# Minibinder variants against RNA 2',3'-cyclic phosphodiesterase

The target was RNA 2',3'-cyclic phosphodiesterase from Planctomycetota.

Target sequence: MGVRLFIAIEITDAVREKVLHFQNDLKKASADVKWVAPENLHITLKFIGNTDEEKICGIVDVIHQSVIEIKPFDIRYSGAGTFPAGKYPRVIFAGAVDSSGALASIYERLNRHLTALGVPYDEHTFEAHITVGRVKTHKNIKKLMECVHSYKEFTFGQESIDHLVLMKSNLTREGPIYTRISNICFA

Starting binder sequence: QSEAEEFGFETEEALEFFQDALEYIDFFGDGIEEARKVAKKAKKKLSKKDYKNLLKAYKDYFGVDLSN

Co-folded model of the target and the binder:
């Protein structure tokens, strides 16, 4: 049977609360956005996709190999933006600053190492972020973007990252439901 | 009732194509070209009914037209 998997960084309740405040301000624009549920706010490090359950152990082993010699590091959650940038966004996010470069390094290792298990290599540049909403139409988009810009230098918090999480995703009408499969701790 | 039927699909395969494109757009922020590749693959593998419903779901969920 197939399972849908991704690798993530979970955020603390303190950061979540600040990001939710940002999301609630965005909602005031009355734009046409599908908002990410509070419990689903996270950083996606690597999308794996649909895979056989029997491969989970091998995937966990690759994640362990990809974080060899990585020590806990800080992430600062600051700023806000959209993908794409400009006046027709599809994704709204709170920013995550990886000053040490550790998260980008882990992403590159995962991206390379998971190809041995049939996971496609991602050609895109990694940008750490917390998705807060997905824009459906451009209704009231100007008001929405004014709010995004007002958070350009806002600080949501900081935390030390000491593990990765392998997540299972199940899509429902109300949105995705995420379940932790494994925690992979740094040395 | 299956999750595929909740989204108007006859098959779980169609739901998987929907989720693949959705995750490319979400993960990369502007992964529209990757999502178009998923839709082209889906066109070859799905029934006409499921493919039409898939395109409708992309438009309803993301406001994107992946038919071309």
């Amino acid at each position: 049977m197939g399972v849908r998997l991704f690798i993530a960084i979970e955020i603390t309740d303190a950061v979540r609360e600040k990001v939710l405040h940002f999301q609630n301000d965005l909602k005031k624009a009355s734009a046409d956005v599908k908002w990410v549920a509070p419990e689903n706010l996270h950083i996606t490090l690597k999308f794996i996709g649909n895979t056989d359950e029997e491969k989970i152990c091998g995937i966990v082993d690759v994640i362990h190999q990809s974080v060899i010699e990585i020590k806990p590091f800080d992430i600062r959650y600051s700023g806000a933006g959209t993908f794409p940038a400009g006046k027709y966004p599809r994704v709204i996010f709170a920013g995550a600053v990886d000053s040490s470069g550790a998260l980008a390094s882990i992403y590159e290792r995962l991206n390379r190492h998971l190809t041995a298990l049939g996971v496609p290599y991602d050609e895109h540049t990694f940008e750490a972020h917390i998705t807060v909403g997905r824009v459906k139409t451009h209704k009231n988009i100007k008001k929405l973007m004014e709010c995004v810009h007002s958070y350009k230098e806002f600080t949501f918090g900081q935390e030390s990252i000491d593990h990765l999480v392998l997540m299972k995703s199940n899509l429902t009408r109300e949105g995705p439901i995420y379940t932790r499969i494994s925690n992979i701790c740094f040395a | 009732q299956s999750e595929a039927e909740e989204f108007g699909f006859e098959t779980e395969e169609a739901l998987e194509f929907f989720q693949d494109a959705l995750e490319y757009i979400d993960f990369f922020g502007d992964g529209i070209e990757e999502a178009r590749k998923v839709a082209k693959k889906a066109k070859k593998k799905l029934s006409k009914k499921d493919y039409k419903n898939l395109l409708k779901a992309y438009k309803d969920y993301f406001g994107v037209d992946l038919s071309n």

All structures and outcomes here were computed predictions, and none was confirmed by experiment.

## The end of helix 2 and the adjoining loop

The first candidate introduced D26Y/E34N, and the modelled interface deteriorated. In the starting binder, Asp26 on helix 2 formed a salt bridge with target Arg134 and a hydrogen bond to target Thr131, while Glu34 on helix 3 hydrogen-bonded to target His124. The variant could not be placed reliably, so its contacts offered no explanation. The starting design was retained.

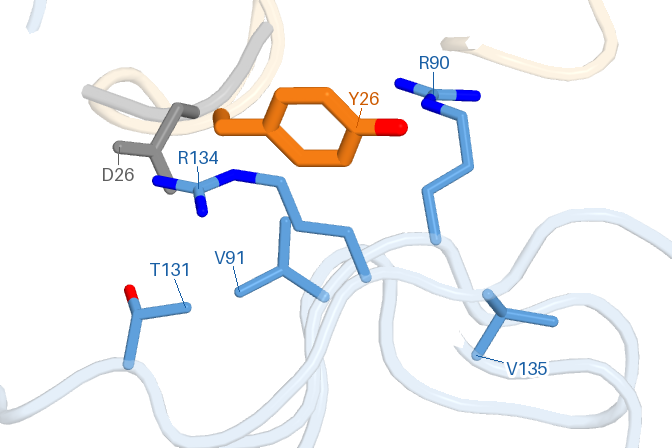
D26Y, with the old side chain gray, the new one orange and target residues, including Thr131 and Arg134, blue. Throughout, dashed lines are the polar contacts of just the one model drawn; only those that persist from model to model count as bonds in the text.

With G29P, predicted affinity was higher, making this the best design so far. The binder's loop glycine had only grazed target Phe83, Arg90 and Val91, whereas proline rested against target Phe83 and Glu127. Its ring probably added nonpolar surface and stiffened the loop. Target Arg90 also exchanged a salt bridge with binder Asp30 for a backbone hydrogen bond with binder Phe62.

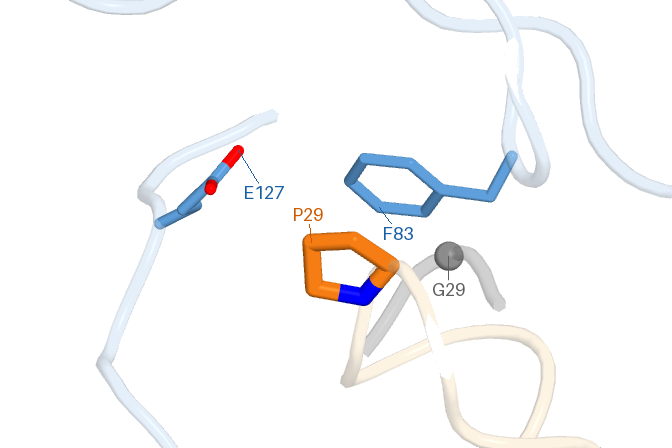
G29P near target Phe83 and Glu127, with the old binder overlaid on the new pose.

## Helix 1 and the face of helix 2

E3S/E23F left the modelled interaction about as strong and was not kept. Binder position 3 lost its hydrogen bond to target Asn170. At binder position 23, phenylalanine gave up the salt bridge to target Arg4 but stayed against target Phe47, where aromatic packing may have compensated.

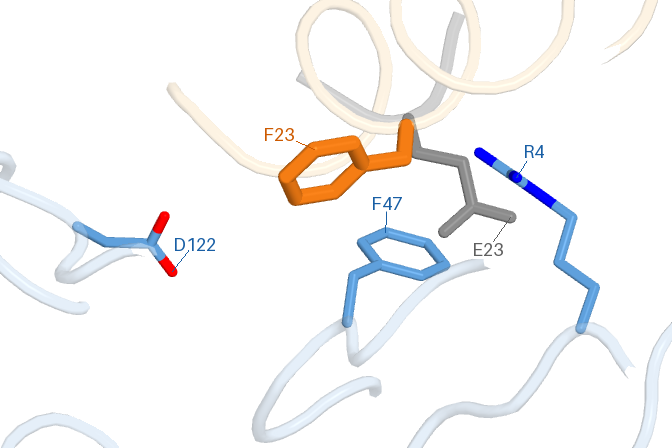
E23F beside target Arg4, Phe47 and Asp122.

The modelled interaction got weaker with E6R/E23W, which was set aside. Binder Trp23 likewise touched target Phe47 without pairing with target Arg4. Binder Arg6 lost the backbone hydrogen bond that glutamate had made with target Arg173 and put like charges near each other. Either change could have been responsible.

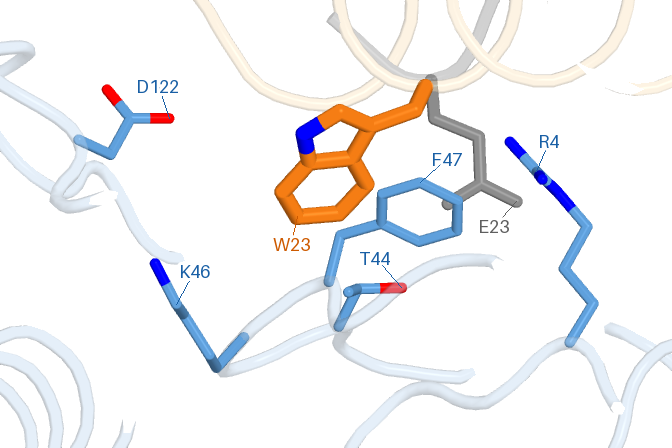
E23W among target Arg4, Thr44, Lys46 and Phe47.

F7W/D26W made no appreciable difference to predicted affinity and was dropped. Binder Trp7 extended the packing against target Leu171 and Thr172 to Arg173. Binder Trp26 lost the salt bridge to target Arg134 but lay against it and target Pro176, hydrogen-bonding to target Tyr178. The binder also shifted, and the gains and losses apparently cancelled.

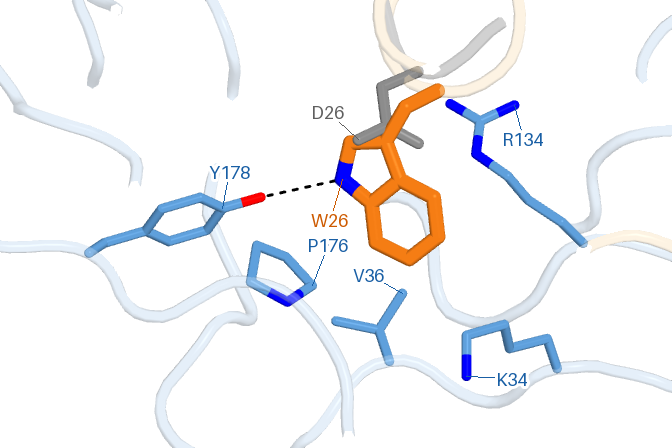
D26W near target Arg134, Pro176 and Tyr178, with the old binder superimposed on the new pose.

## The patch around target Asp122

After F28I, the modelled interface deteriorated, so phenylalanine stayed. In the binder's loop, Phe28 had covered both target Asp122 and His124, while isoleucine reached only the histidine. A smaller, branched side chain seemed unable to span the same surface as the flat ring.

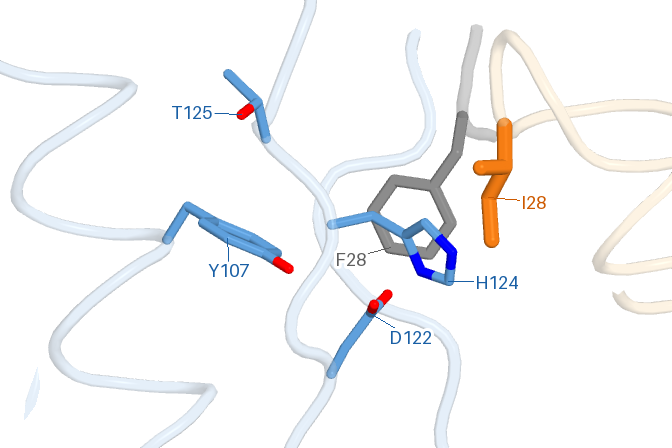
F28I with target Tyr107, Asp122 and His124.

Y24K/F27M gave a far higher predicted affinity, and both changes were carried forward. Binder Tyr24 had lacked a stable partner, but lysine formed a salt bridge with target Asp122. Binder Met27 kept the contacts with target Thr44 and Phe126, trading target Leu45 and Tyr107 for Phe47, and binder Ile32 met target Arg90. Both the new charge pair and methionine's flexibility were plausible contributors, though neither change was tested alone.

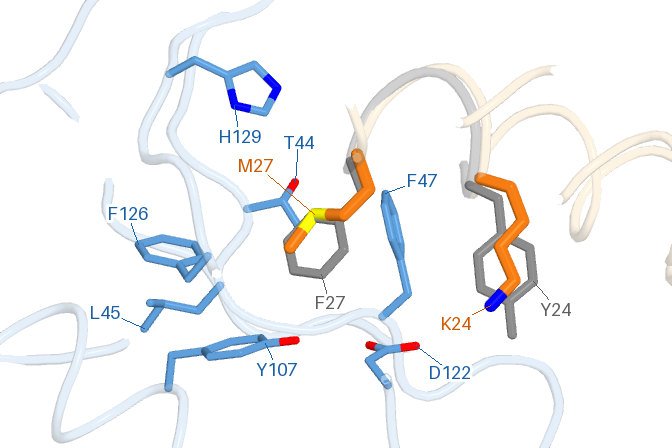
Y24K/F27M among target Thr44, Phe47, Asp122 and Phe126.

## Around target Arg4, Asn50 and Leu171

Predicted affinity was lower for E16T/F18M, and the pair was discarded. Binder Thr16 still touched target Asn50 but lacked glutamate's hydrogen bond, while binder Met18 took over the ring's contact with target Leu171. Binder Asp20 and Glu23 both lost their salt bridges to target Arg4, which may have outweighed a new one from binder Glu3.

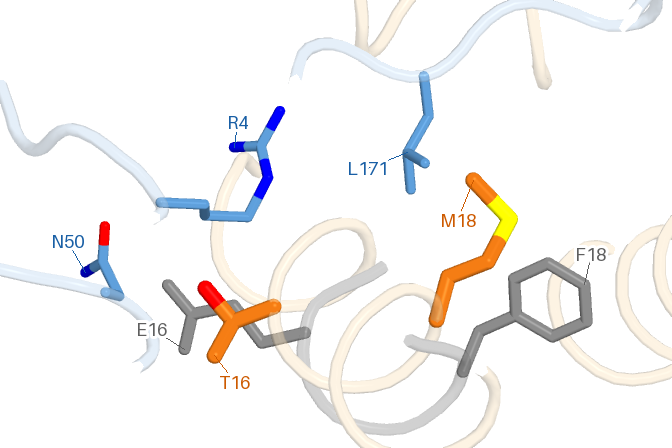
E16T/F18M with target Arg4, Asn50 and Leu171.

The candidate carrying E6V/D60E left the modelled interface essentially as good as before and was not adopted. Binder Val6 replaced a backbone hydrogen bond to target Arg173 with packing. On binder helix 4, position 60 kept its backbone hydrogen bond to target Lys136, a contact that need not depend on side-chain length.

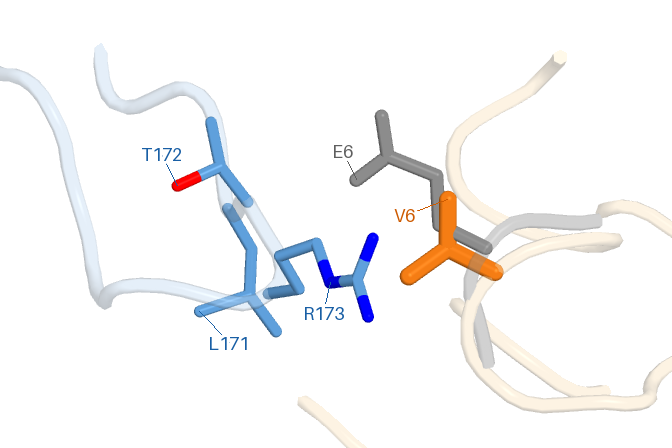
E6V beside target Leu171, Thr172 and Arg173.

L22M on its own left predicted affinity about level, so the best design so far stood. Leucine at this helix 2 position of the binder had made no consistent contact. Methionine reached target Leu171, but the added hydrophobic contact seemed to count for little.

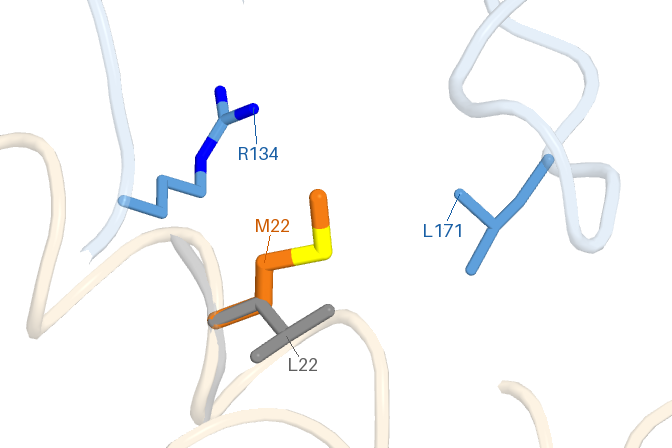
L22M with target Arg134 and Leu171.

With E16N/L22M, the modelled interaction got stronger, and both changes were kept. Binder Asn16 stayed against target Asn50 but hydrogen-bonded to target Arg4 instead, and binder Met22 again met target Leu171. Since L22M alone had been neutral, the gain pointed to asparagine, by itself or together with methionine. Its shorter amide may have been well placed to accept a hydrogen bond from the arginine.

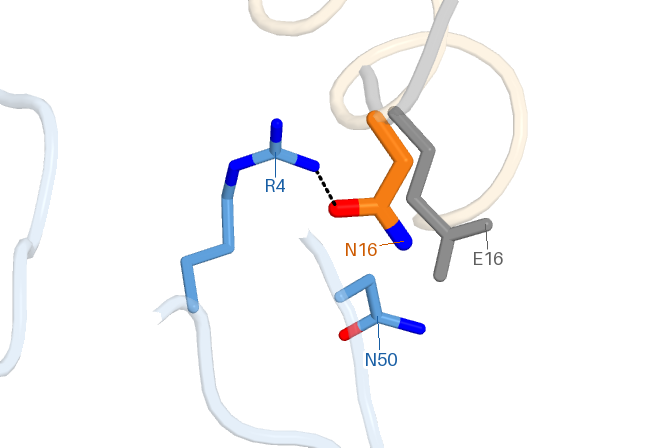
E16N beside target Arg4 and Asn50.

## Around target Arg134 and His124

M22Q/F28W brought no clear shift in predicted affinity and was not retained. Binder Trp28 preserved the contacts with target Asp122 and His124, added target Tyr107 and Phe126, and hydrogen-bonded to the aspartate. Binder Gln22 left target Leu171 and only brushed target Arg134. A gain at one site may have offset a loss at the other, or neither mattered much.

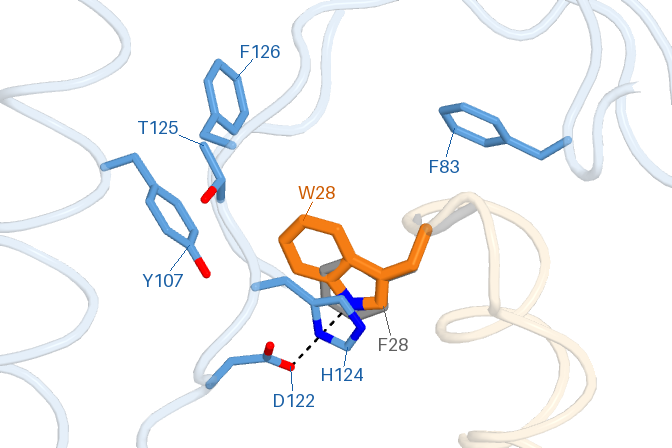
F28W among target Tyr107, Asp122, His124 and Phe126.

M22Y/D26Q made the modelled interaction weaker and was rejected. Binder Tyr22 packed against and hydrogen-bonded to target Arg134, abandoning methionine's contact with target Leu171. Binder Gln26 kept the backbone hydrogen bond to target His129 but offered the arginine a hydrogen bond in place of a salt bridge. Neutral partners may have been a poor substitute for the charge here, although the changes were not separated.

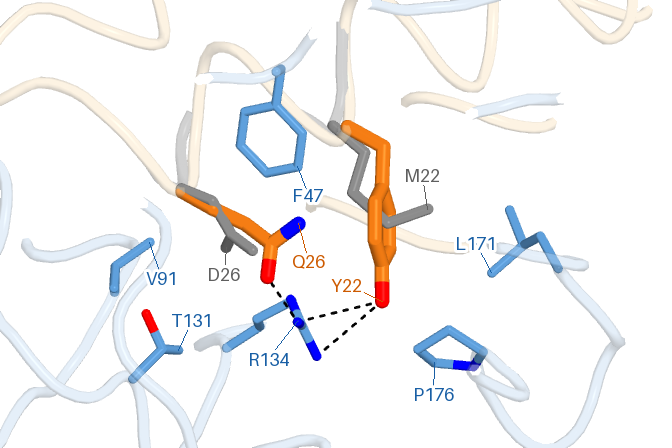
M22Y/D26Q with target Thr131, Arg134 and Leu171.

## The target's Thr172 loop and Phe47 strand

The modelled interface deteriorated sharply with E3M/E23I, which went no further. Binder Glu3 had hardly reached the target, whereas methionine lay across target Leu171, Thr172 and Arg173, apparently displacing binder Phe7 from the first two. Binder Ile23 still touched target Phe47 but could not pair with target Arg4. The salt bridge from binder Lys24 to target Asp122 also disappeared, so several losses probably added up.

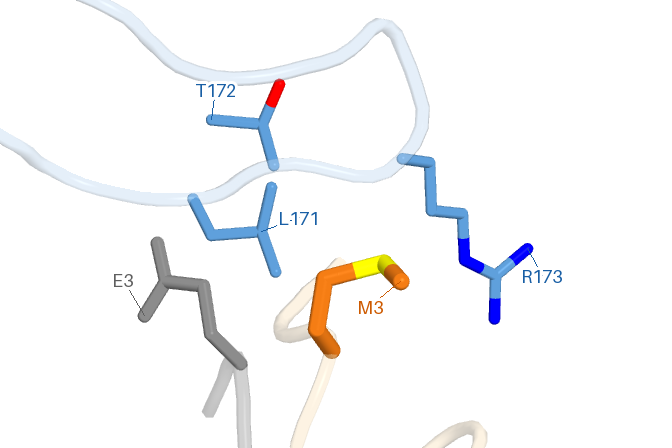
E3M near target Leu171, Thr172 and Arg173, with the old binder overlaid on the new pose.

For M27Y/E34H, predicted affinity was far lower, and neither change was kept. Binder Tyr27 hydrogen-bonded to the backbone of target Leu45 and stayed on target Phe47, but lost methionine's contacts with target Thr44 and Phe126. Binder His34 kept its packing against target His124 and added a hydrogen bond. A poor fit of the rigid, polar tyrosine was a plausible cause, though the histidine could not be excluded.

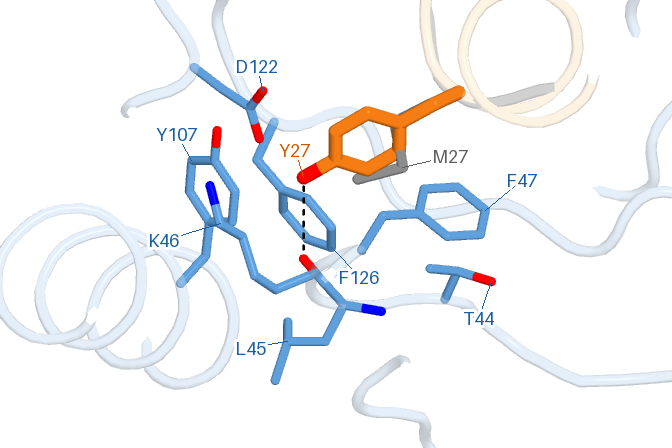
M27Y among target Thr44, Leu45, Phe47 and Phe126.

## Around target Arg90 and Phe83

E3A/F62L improved the modelled interface and became the best design so far. The changed residues' own contacts did not explain this: binder position 3 still grazed target Leu171, and binder position 62 kept its backbone hydrogen bond to target Arg90. Elsewhere, binder Ile25, Asp26 and Ile32 gained packing against target Arg90, Thr131 and Pro84, respectively, while binder Tyr61 left target Lys34. The smaller side chains may have let the binder settle differently.

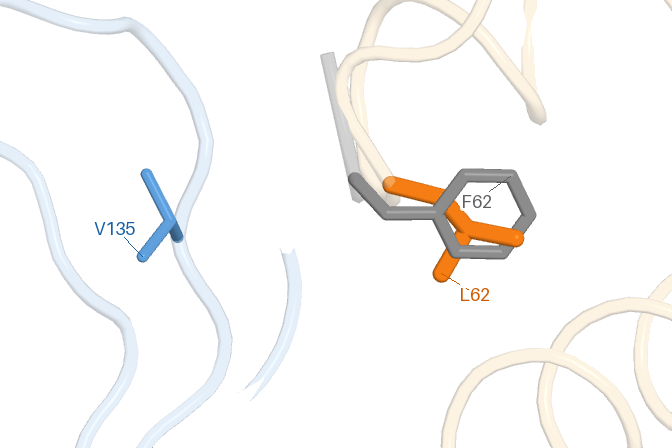
F62L with target Val135.

E23Q/P29S lowered predicted affinity and was left out. Binder Gln23 stayed against target Phe47 but lost the salt bridge to target Arg4. Binder Ser29 still touched target Phe83, without proline's restraint on the backbone. The missing charge, a looser loop or both could have accounted for the decline.

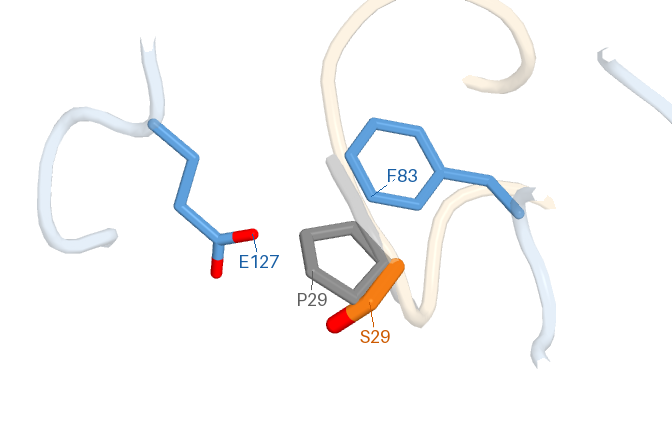
P29S beside target Phe83 and Glu127.

## The whole interface

The best design overall carried E3A/E16N/L22M/Y24K/F27M/G29P/F62L. Its interface was modelled with confidence, and its predicted affinity was far higher than that of the starting binder.

Final binder sequence: QSAAEEFGFETEEALNFFQDAMEKIDMFPDGIEEARKVAKKAKKKLSKKDYKNLLKAYKDYLGVDLSN

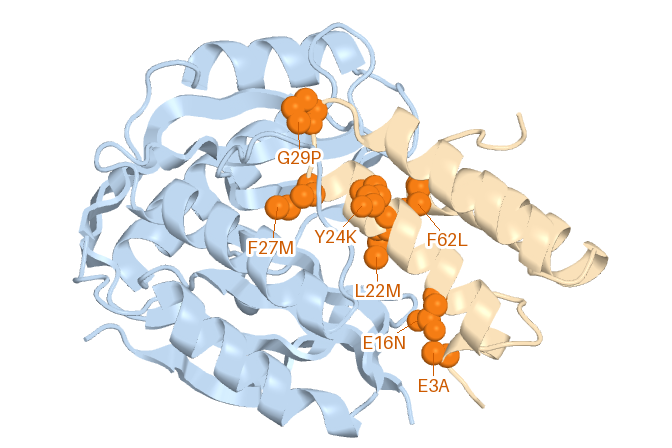
The final complex, with the target pale blue, the binder pale orange and side chains that differ from the start as orange spheres.

The predictions favored a binder whose helix 2 matched the target's charges. Binder Asp20 and Glu23, supported by Asn16, faced target Arg4, binder Lys24 paired with target Asp122, and binder Asp26 paired with target Arg134.

Around these pairs, they favored nonpolar side chains of particular shapes: flexible methionine at binder position 27 against target Thr44, Phe47 and Phe126, an aromatic ring at 28 across target Asp122 and His124, and proline at 29 against target Phe83. Binder Phe7 and Phe18 covered target Leu171, while binder Ile25, Ile32 and Val64 lay against target Arg90.

The predictions argued against isoleucine at binder position 28 and, from a paired change only, tyrosine at 27. Candidates that removed the acid at binder position 23 or 26 always carried a second change, but at best they broke even. Extra contacts from bulkier side chains often brought no predicted gain, particularly when a salt bridge was given up along the way.